Researcher: Exposed strands offer a binder an awkward mix of backbone groups, small residues and charged side chains, and any polar group buried against them needs a partner to replace water. That is the problem at this site on a YmaF family protein from Paenibacillus.

The target sequence is: MDKESAMPQQKVREQPAHAHFYRAVTSVSLGHSHILEFYVYPANGDAYDGHQHNYQGHTMVNRGHFHRVIGTTGPAIPLPDGSHIHEVYDRVDDEPFSFQGGYYSTETGIPRHEHTFEGPTGPGIGYWPPGW

The starting nanobody is: QVQLQESGGGLVQAGGSLRLSCAASGSISSINSMGWYRQAPGKQRELVAAINDRGRAFYANSVKGRFTISRDNAANTVYLQMNSLKPEDTAVYYCNVFVITRDLGFDDYWGQGTQVTVSS

Predicted structure:
Amino acid sequence: MDKESAMPQQKVREQPAHAHFYRAVTSVSLGHSHILEFYVYPANGDAYDGHQHNYQGHTMVNRGHFHRVIGTTGPAIPLPDGSHIHEVYDRVDDEPFSFQGGYYSTETGIPRHEHTFEGPTGPGIGYWPPGW
Amino acid sequence: QVQLQESGGGLVQAGGSLRLSCAASGSISSINSMGWYRQAPGKQRELVAAINDRGRAFYANSVKGRFTISRDNAANTVYLQMNSLKPEDTAVYYCNVFVITRDLGFDDYWGQGTQVTVSS
Repeated sequence: MDKESAMPQQKVREQPAHAHFYRAVTSVSLGHSHILEFYVYPANGDAYDGHQHNYQGHTMVNRGHFHRVIGTTGPAIPLPDGSHIHEVYDRVDDEPFSFQGGYYSTETGIPRHEHTFEGPTGPGIGYWPPGW
Repeated sequence: QVQLQESGGGLVQAGGSLRLSCAASGSISSINSMGWYRQAPGKQRELVAAINDRGRAFYANSVKGRFTISRDNAANTVYLQMNSLKPEDTAVYYCNVFVITRDLGFDDYWGQGTQVTVSS
């Protein structure tokens, strides 16, 4: 057993599971935009390891439709207070959907179109007991 | 299943350049994010660069201005151009891709790694 392996065992960082909240207004397309709010899927990571989070959701309804979203954040960006955020830069699915009394389907009255969205997440949540 | 084939590593003098490539093949429905991580002996794996399917690149601070990530969506290939290499860049470099499956789940894949050694 090599004594070099007795260096302070991983006291530098732990990679706890956590998530982030994301909110943005999309770009304007066909004269409108959408509000987008979601939590990214949990991932194990810390501020310095470059981890990413996957996300999935849909926009809020505007002009009788919404778009689905699915993607992956940029890597962790450390903040001075020891927390971290992630950059998001993506587009919605171009298919418009509307709710149909308990389910949803393609909104055929609206042409397919894209919206882009960008901006940072909030800080990590779920691994620090104070402040929920 | 997706397979990743990395290439382009090797031994280079400080100040030199290398270009890494990683080609994805197999049953690929949609590649969302492609990137490179590296790990030096005794250190944790760290991000080098990532690029999403919109072409937005993200870089570790230690490589900004020296490395450039790019992708060829038609070839499902990601590249890392590494210029002004330093001995600190010595590591095994791993390709990483995130795939969106047909059922809208996520799978991630890692290459076997390619050694980059920068001599002083």

Numbering runs sequentially along each chain, not by an antibody scheme.

Modeller: All structures and outcomes here are computed, and none rests on a measurement.

Researcher: What does N32H, in the binder's CDR1, do?

Modeller: Predicted affinity falls sharply relative to the parent, meaning the best design so far. N32 lies against target G71 and hydrogen-bonds to target T72. The larger ring may fit poorly in this parent, but the candidate cannot be placed reliably enough to tell.

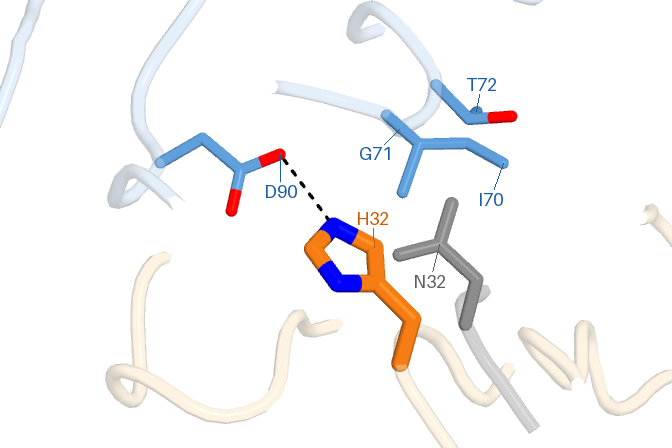
N32H near target G71 and T72, with the old side chain gray, the new one orange and target residues blue. The close-ups each come from a single predicted structure, whose polar contacts are dashed; the description keeps to bonds found in a majority of the models.

Researcher: And F106T, in CDR3?

Modeller: It is computed to be unfavorable. F106 covers target Y41, N54 and I70, a patch that threonine is probably too short to span. Its own contacts are uncertain.

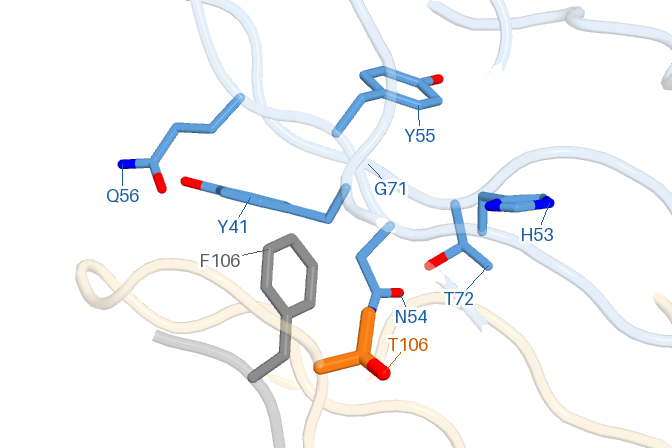
F106T laid onto the parent's pose, near target Y41, N54 and Q56.

Researcher: How does S33T fare in CDR1?

Modeller: It is predicted to be very harmful. S33 sits against target T72, perhaps leaving no room for an extra methyl, though no dependable complex emerges to confirm that.

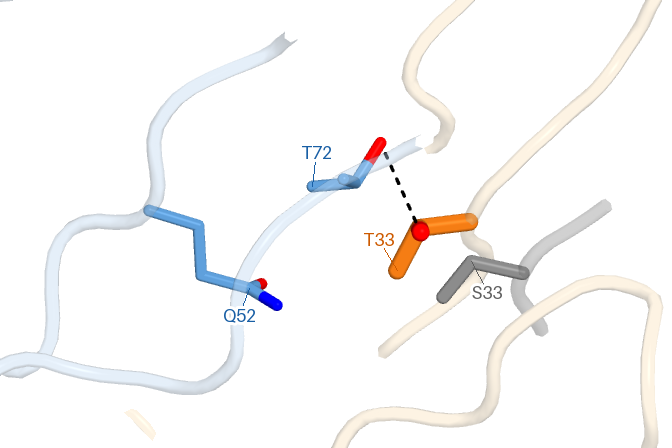
S33T beside target Q52 and T72.

Researcher: What about N32Q, F58S, N96L and F106L, across all three CDRs?

Modeller: Predicted affinity falls steeply, and the binding geometry is unresolved. Two aromatic rings go, including F58, which rests on target G74, P75 and E87. Lost packing is plausible, but no single substitution can be blamed.

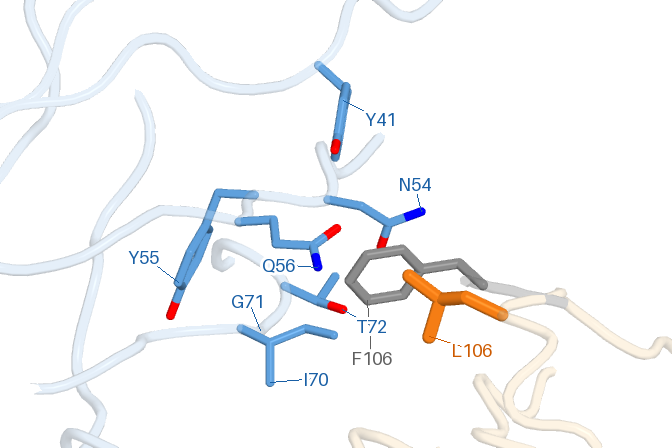
F106L overlaid on the parent's pose, near target Y41, N54 and I70.

Researcher: What happens with F98Y, in CDR3?

Modeller: Predicted affinity rises greatly, and this becomes the parent. Tyrosine keeps the ring's contact with target T72, adds packing against target Q52 and hydrogen-bonds to that residue's backbone. Binder S33 also gains a bond to Q52, and binder F106 reaches target Q56. The hydroxyl seems to supply a polar anchor without sacrificing packing.

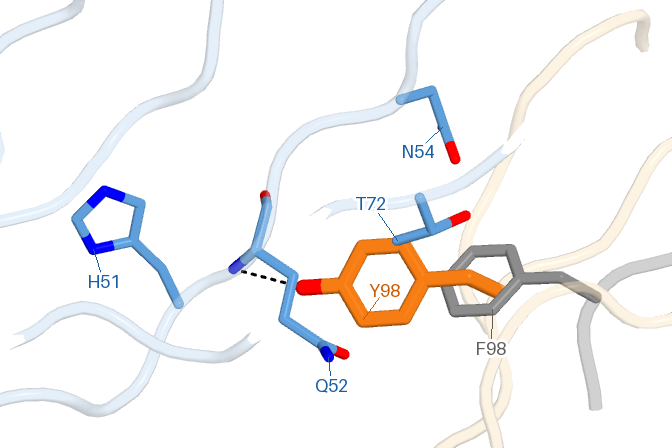
F98Y among target Q52, N54 and T72.

Researcher: And N96G, nearby in CDR3?

Modeller: This is predicted to be harmful. N96 only grazes target Q52, and glycine has no lasting contact. Yet binder Y98 loses its backbone bond and binder F106 leaves target Q56, suggesting that glycine loosens the loop presenting them.

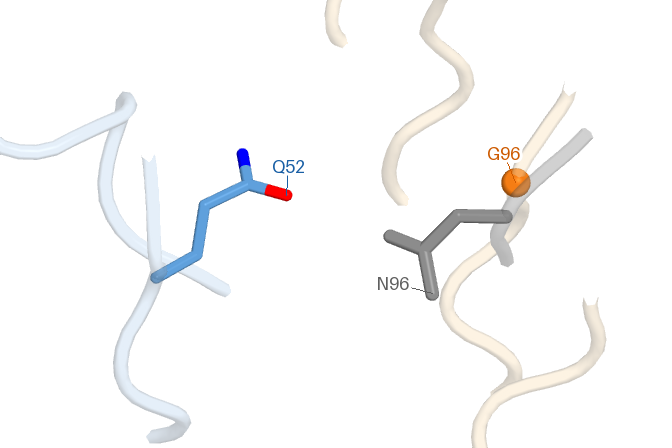
N96G near target Q52.

Researcher: What does S33G do?

Modeller: Predicted affinity falls a long way, with no trustworthy placement. Glycine lacks the side chain that bonds to target Q52 and touches target T72, which may explain the loss.

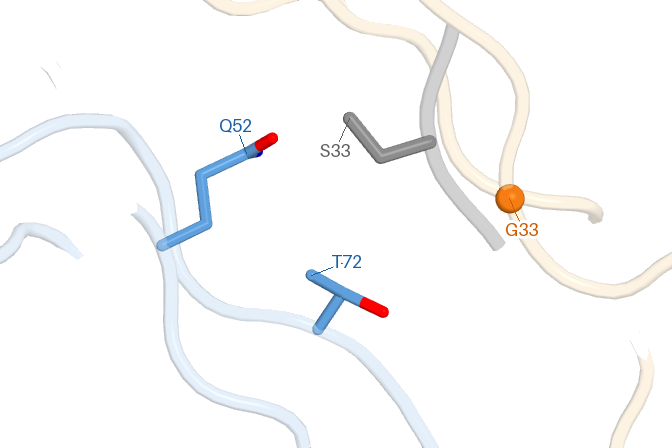
S33G beside target Q52 and T72.

Researcher: How about R56W, in CDR2?

Modeller: It is computed to be strongly unfavorable. R56 forms a salt bridge with target E87 and lies along target Y89. Tryptophan's position is unclear, but a neutral ring cannot replace that charge pairing.

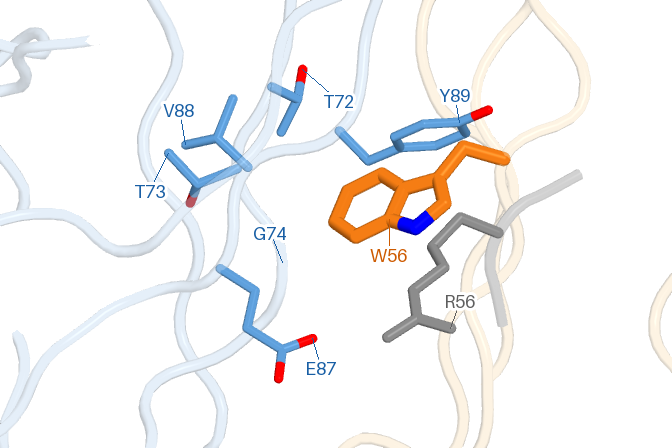
R56W near target E87 and Y89.

Researcher: And S33Q?

Modeller: That is predicted to be very harmful, and no reliable arrangement appears. Glutamine can hydrogen-bond, but it is probably too long for serine's place beside target Q52 and T72.

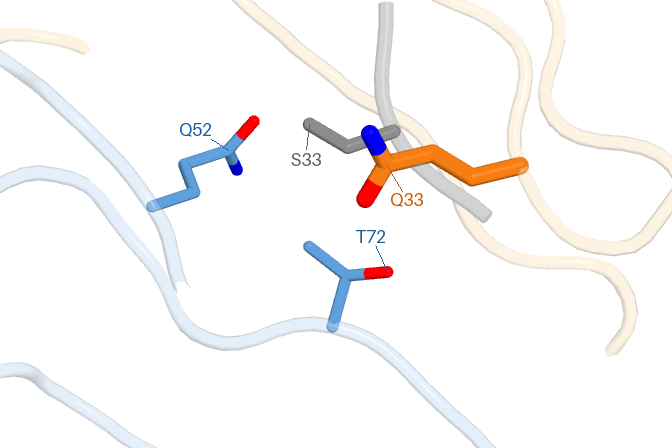
S33Q with target Q52 and T72.

Researcher: What of R54H, R56N and F58R in CDR2, together with Y98Q?

Modeller: Predicted affinity falls heavily. The candidate gives up the salt bridge to target E87 and the rings on target P75 and T72, while altering the residue over target D90 and R91. Its contacts cannot be trusted, and the effects cannot be separated.

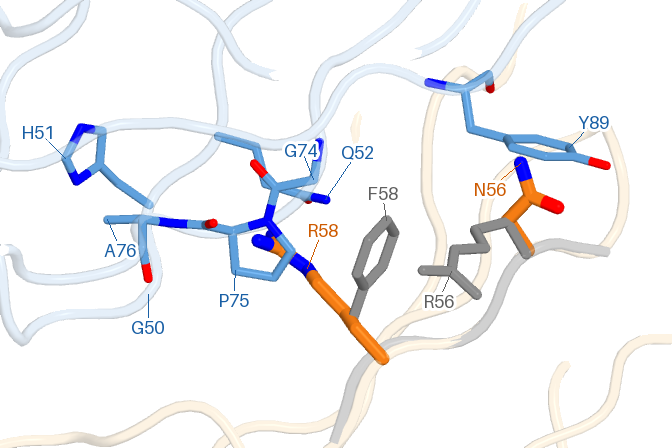
F58R and R56N laid onto the parent's pose, near target G74, P75 and Y89.

Researcher: How does F58Y compare?

Modeller: It is computed to be favorable and is carried forward. The ring still rests on target G74, P75 and E87, and now hydrogen-bonds to E87. The gain likely comes from offering that carboxylate a donor while preserving the fit.

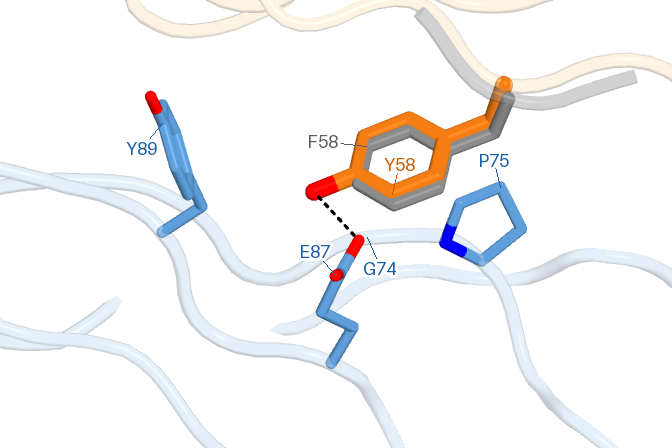
F58Y against target G74, P75 and E87.

Researcher: And R54N?

Modeller: Predicted affinity falls. Arginine lies across target D90 and R91, despite sharing R91's charge. Asparagine bonds to D90 and the backbone of target Y89, but that packing goes, as does binder Y58's bond to target E87. The new bonds apparently do not compensate.

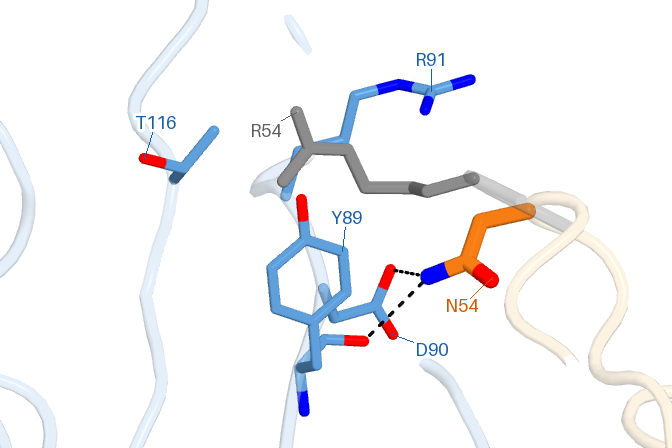
R54N near target Y89, D90 and R91.

Researcher: What comes of combining N32Y, A50H, R54K and Y98N?

Modeller: The set is predicted to be harmful. Binder Y32 touches target I70 and G71 without the bond to target T72, binder H50 in CDR2 bonds to target Q52, and binder K54 pairs with target D90. Binder N98 trades aromatic packing for bonds to target N54 and T72. The nanobody shifts and its Y58 loses the bond to target E87, so the new polar contacts may cost too much in fit.

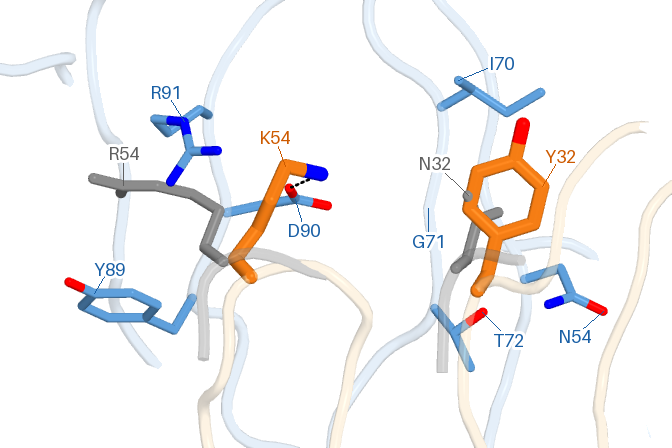
N32Y and R54K near target I70, G71, D90 and R91.

Researcher: And R56L, Y58V, Y98D and F106Y?

Modeller: Together they are computed to be highly unfavorable, with no well-defined complex. Losing the salt bridge to target E87 and two interface rings could account for that. F106Y cannot be judged separately.

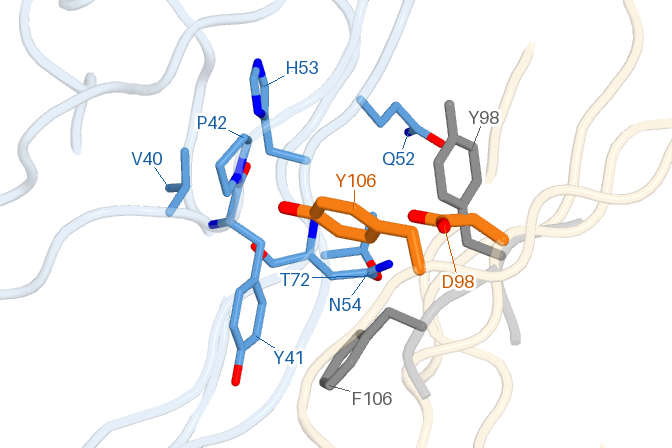
F106Y and Y98D overlaid on the parent's pose, near target Y41, Q52, N54 and T72.

Researcher: What about N32H, D53N, R54L and L104E?

Modeller: Predicted affinity rises, and this candidate becomes the parent. In a shifted pose, binder H32 lies against target G71 and T72, bonding to T72's backbone and to target D90. In CDR2, D53N removes a negative charge near D90 without making a steady contact, while L54 covers target Y89, D90 and R91 without arginine's like charge. In CDR3, where L104 had no stable partner, E104 pairs with target R68 and touches target I70. Binder A50 settles on target P75 and binder R56 gains a salt bridge to target E118, though binder Y58 loses its hydrogen bond.

Better charge matching may contribute, but no substitution earns the credit alone. Since N32H by itself is predicted to be very harmful in the starting design, its effect seems to depend on its surroundings.

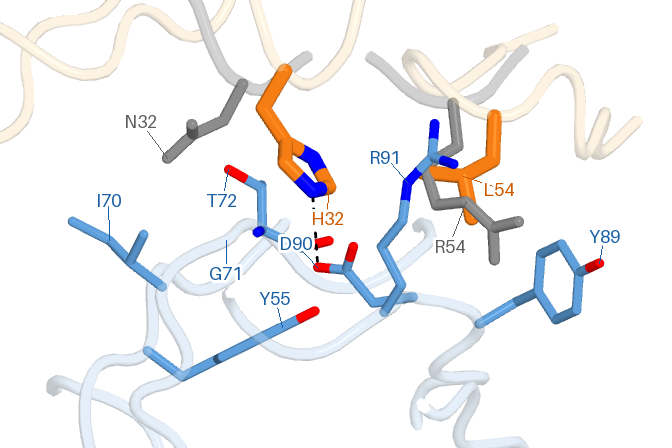
N32H and R54L near target G71, T72, Y89, D90 and R91.

Researcher: How does S33R fare?

Modeller: It is predicted to be severely harmful. Arginine exchanges serine's bond to target Q52 for bonds to target N54 and T72. The nanobody moves, and its H32 loses target G71 and T72 while picking up target I70. The long side chain appears to be accommodated at its neighbor's expense.

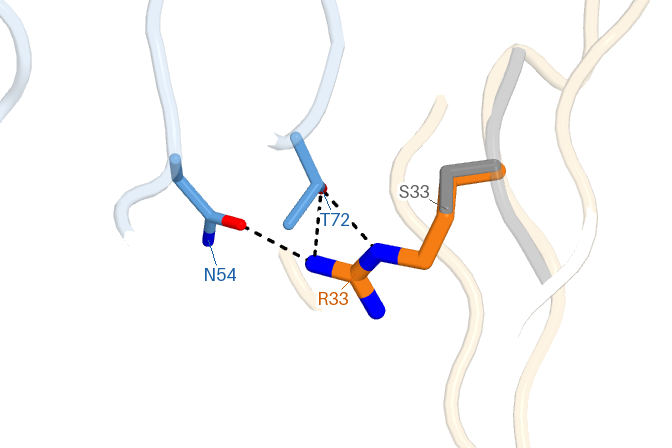
S33R near target N54 and T72, with the parent laid onto the new pose.

Researcher: And L54W?

Modeller: Predicted affinity falls. Tryptophan stays on target D90 and R91 and bonds to D90, but gives up target Y89. Binder Y58 and F106 gain hydrogen bonds, whereas binder H32 loses its bonds to target T72 and D90. That disturbance may outweigh the gains.

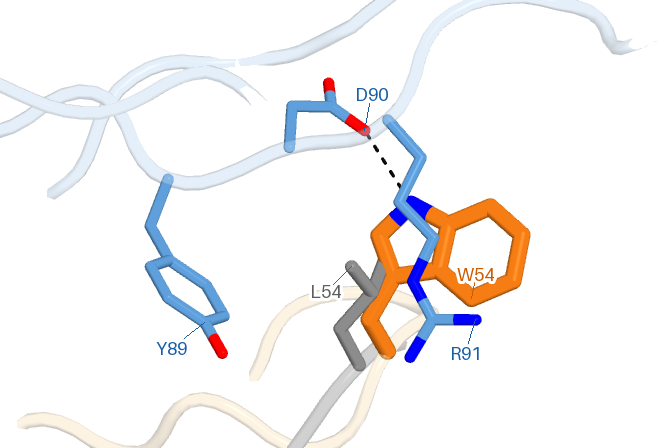
L54W beside target Y89, D90 and R91.

Researcher: What does H32Y do?

Modeller: It is computed to be strongly unfavorable. Tyrosine touches only target I70, abandoning histidine's contacts with target G71, T72 and D90. Binder R56 loses its bridge to target E118, and binder A50 and I100 lose packing. The longer ring probably cannot reproduce histidine's bonding geometry.

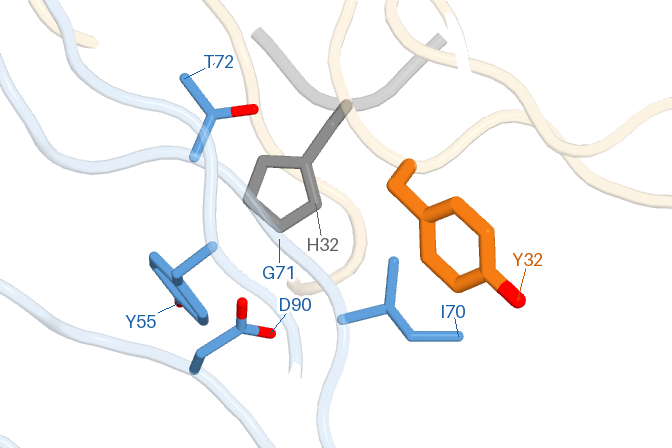
H32Y near target I70, G71, T72 and D90.

Researcher: Which design is best overall?

Modeller: The one carrying N32H, D53N, R54L, F58Y, F98Y and L104E. Its predicted affinity is far above that of the start, and its interface is modelled with confidence.

Its sequence is: QVQLQESGGGLVQAGGSLRLSCAASGSISSIHSMGWYRQAPGKQRELVAAINNLGRAYYANSVKGRFTISRDNAANTVYLQMNSLKPEDTAVYYCNVYVITRDEGFDDYWGQGTQVTVSS

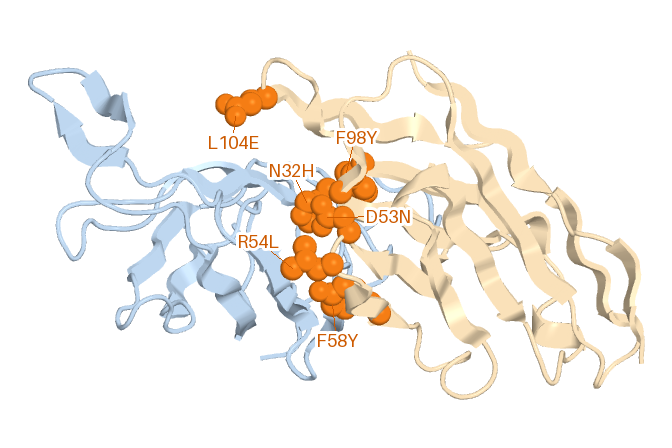
The whole final complex, with the target pale blue, the binder pale orange and side chains that differ from the start as orange spheres.

Researcher: So what does this target want from a binder?

Modeller: The predictions favor aromatic packing at three binder positions: tyrosine at 98 against target Q52 and T72, the largest single-substitution gain; tyrosine at 58 over target G74, P75 and E87; and phenylalanine at 106 on target Y41, N54 and I70. Both tyrosines add hydrogen bonds when introduced, though neither bond is evident in the final model.

They also favor serine at binder position 33, where smaller and larger replacements all fare badly, and arginine at 56, within reach of target E87 or E118. Histidine at 32, asparagine at 53, leucine at 54 and glutamate at 104 are favored as a group, suiting target D90, R91 and R68. They argue against tyrosine at binder position 32, glycine at 96, and new hydrogen bonds bought by giving up packing or displacing a neighbor.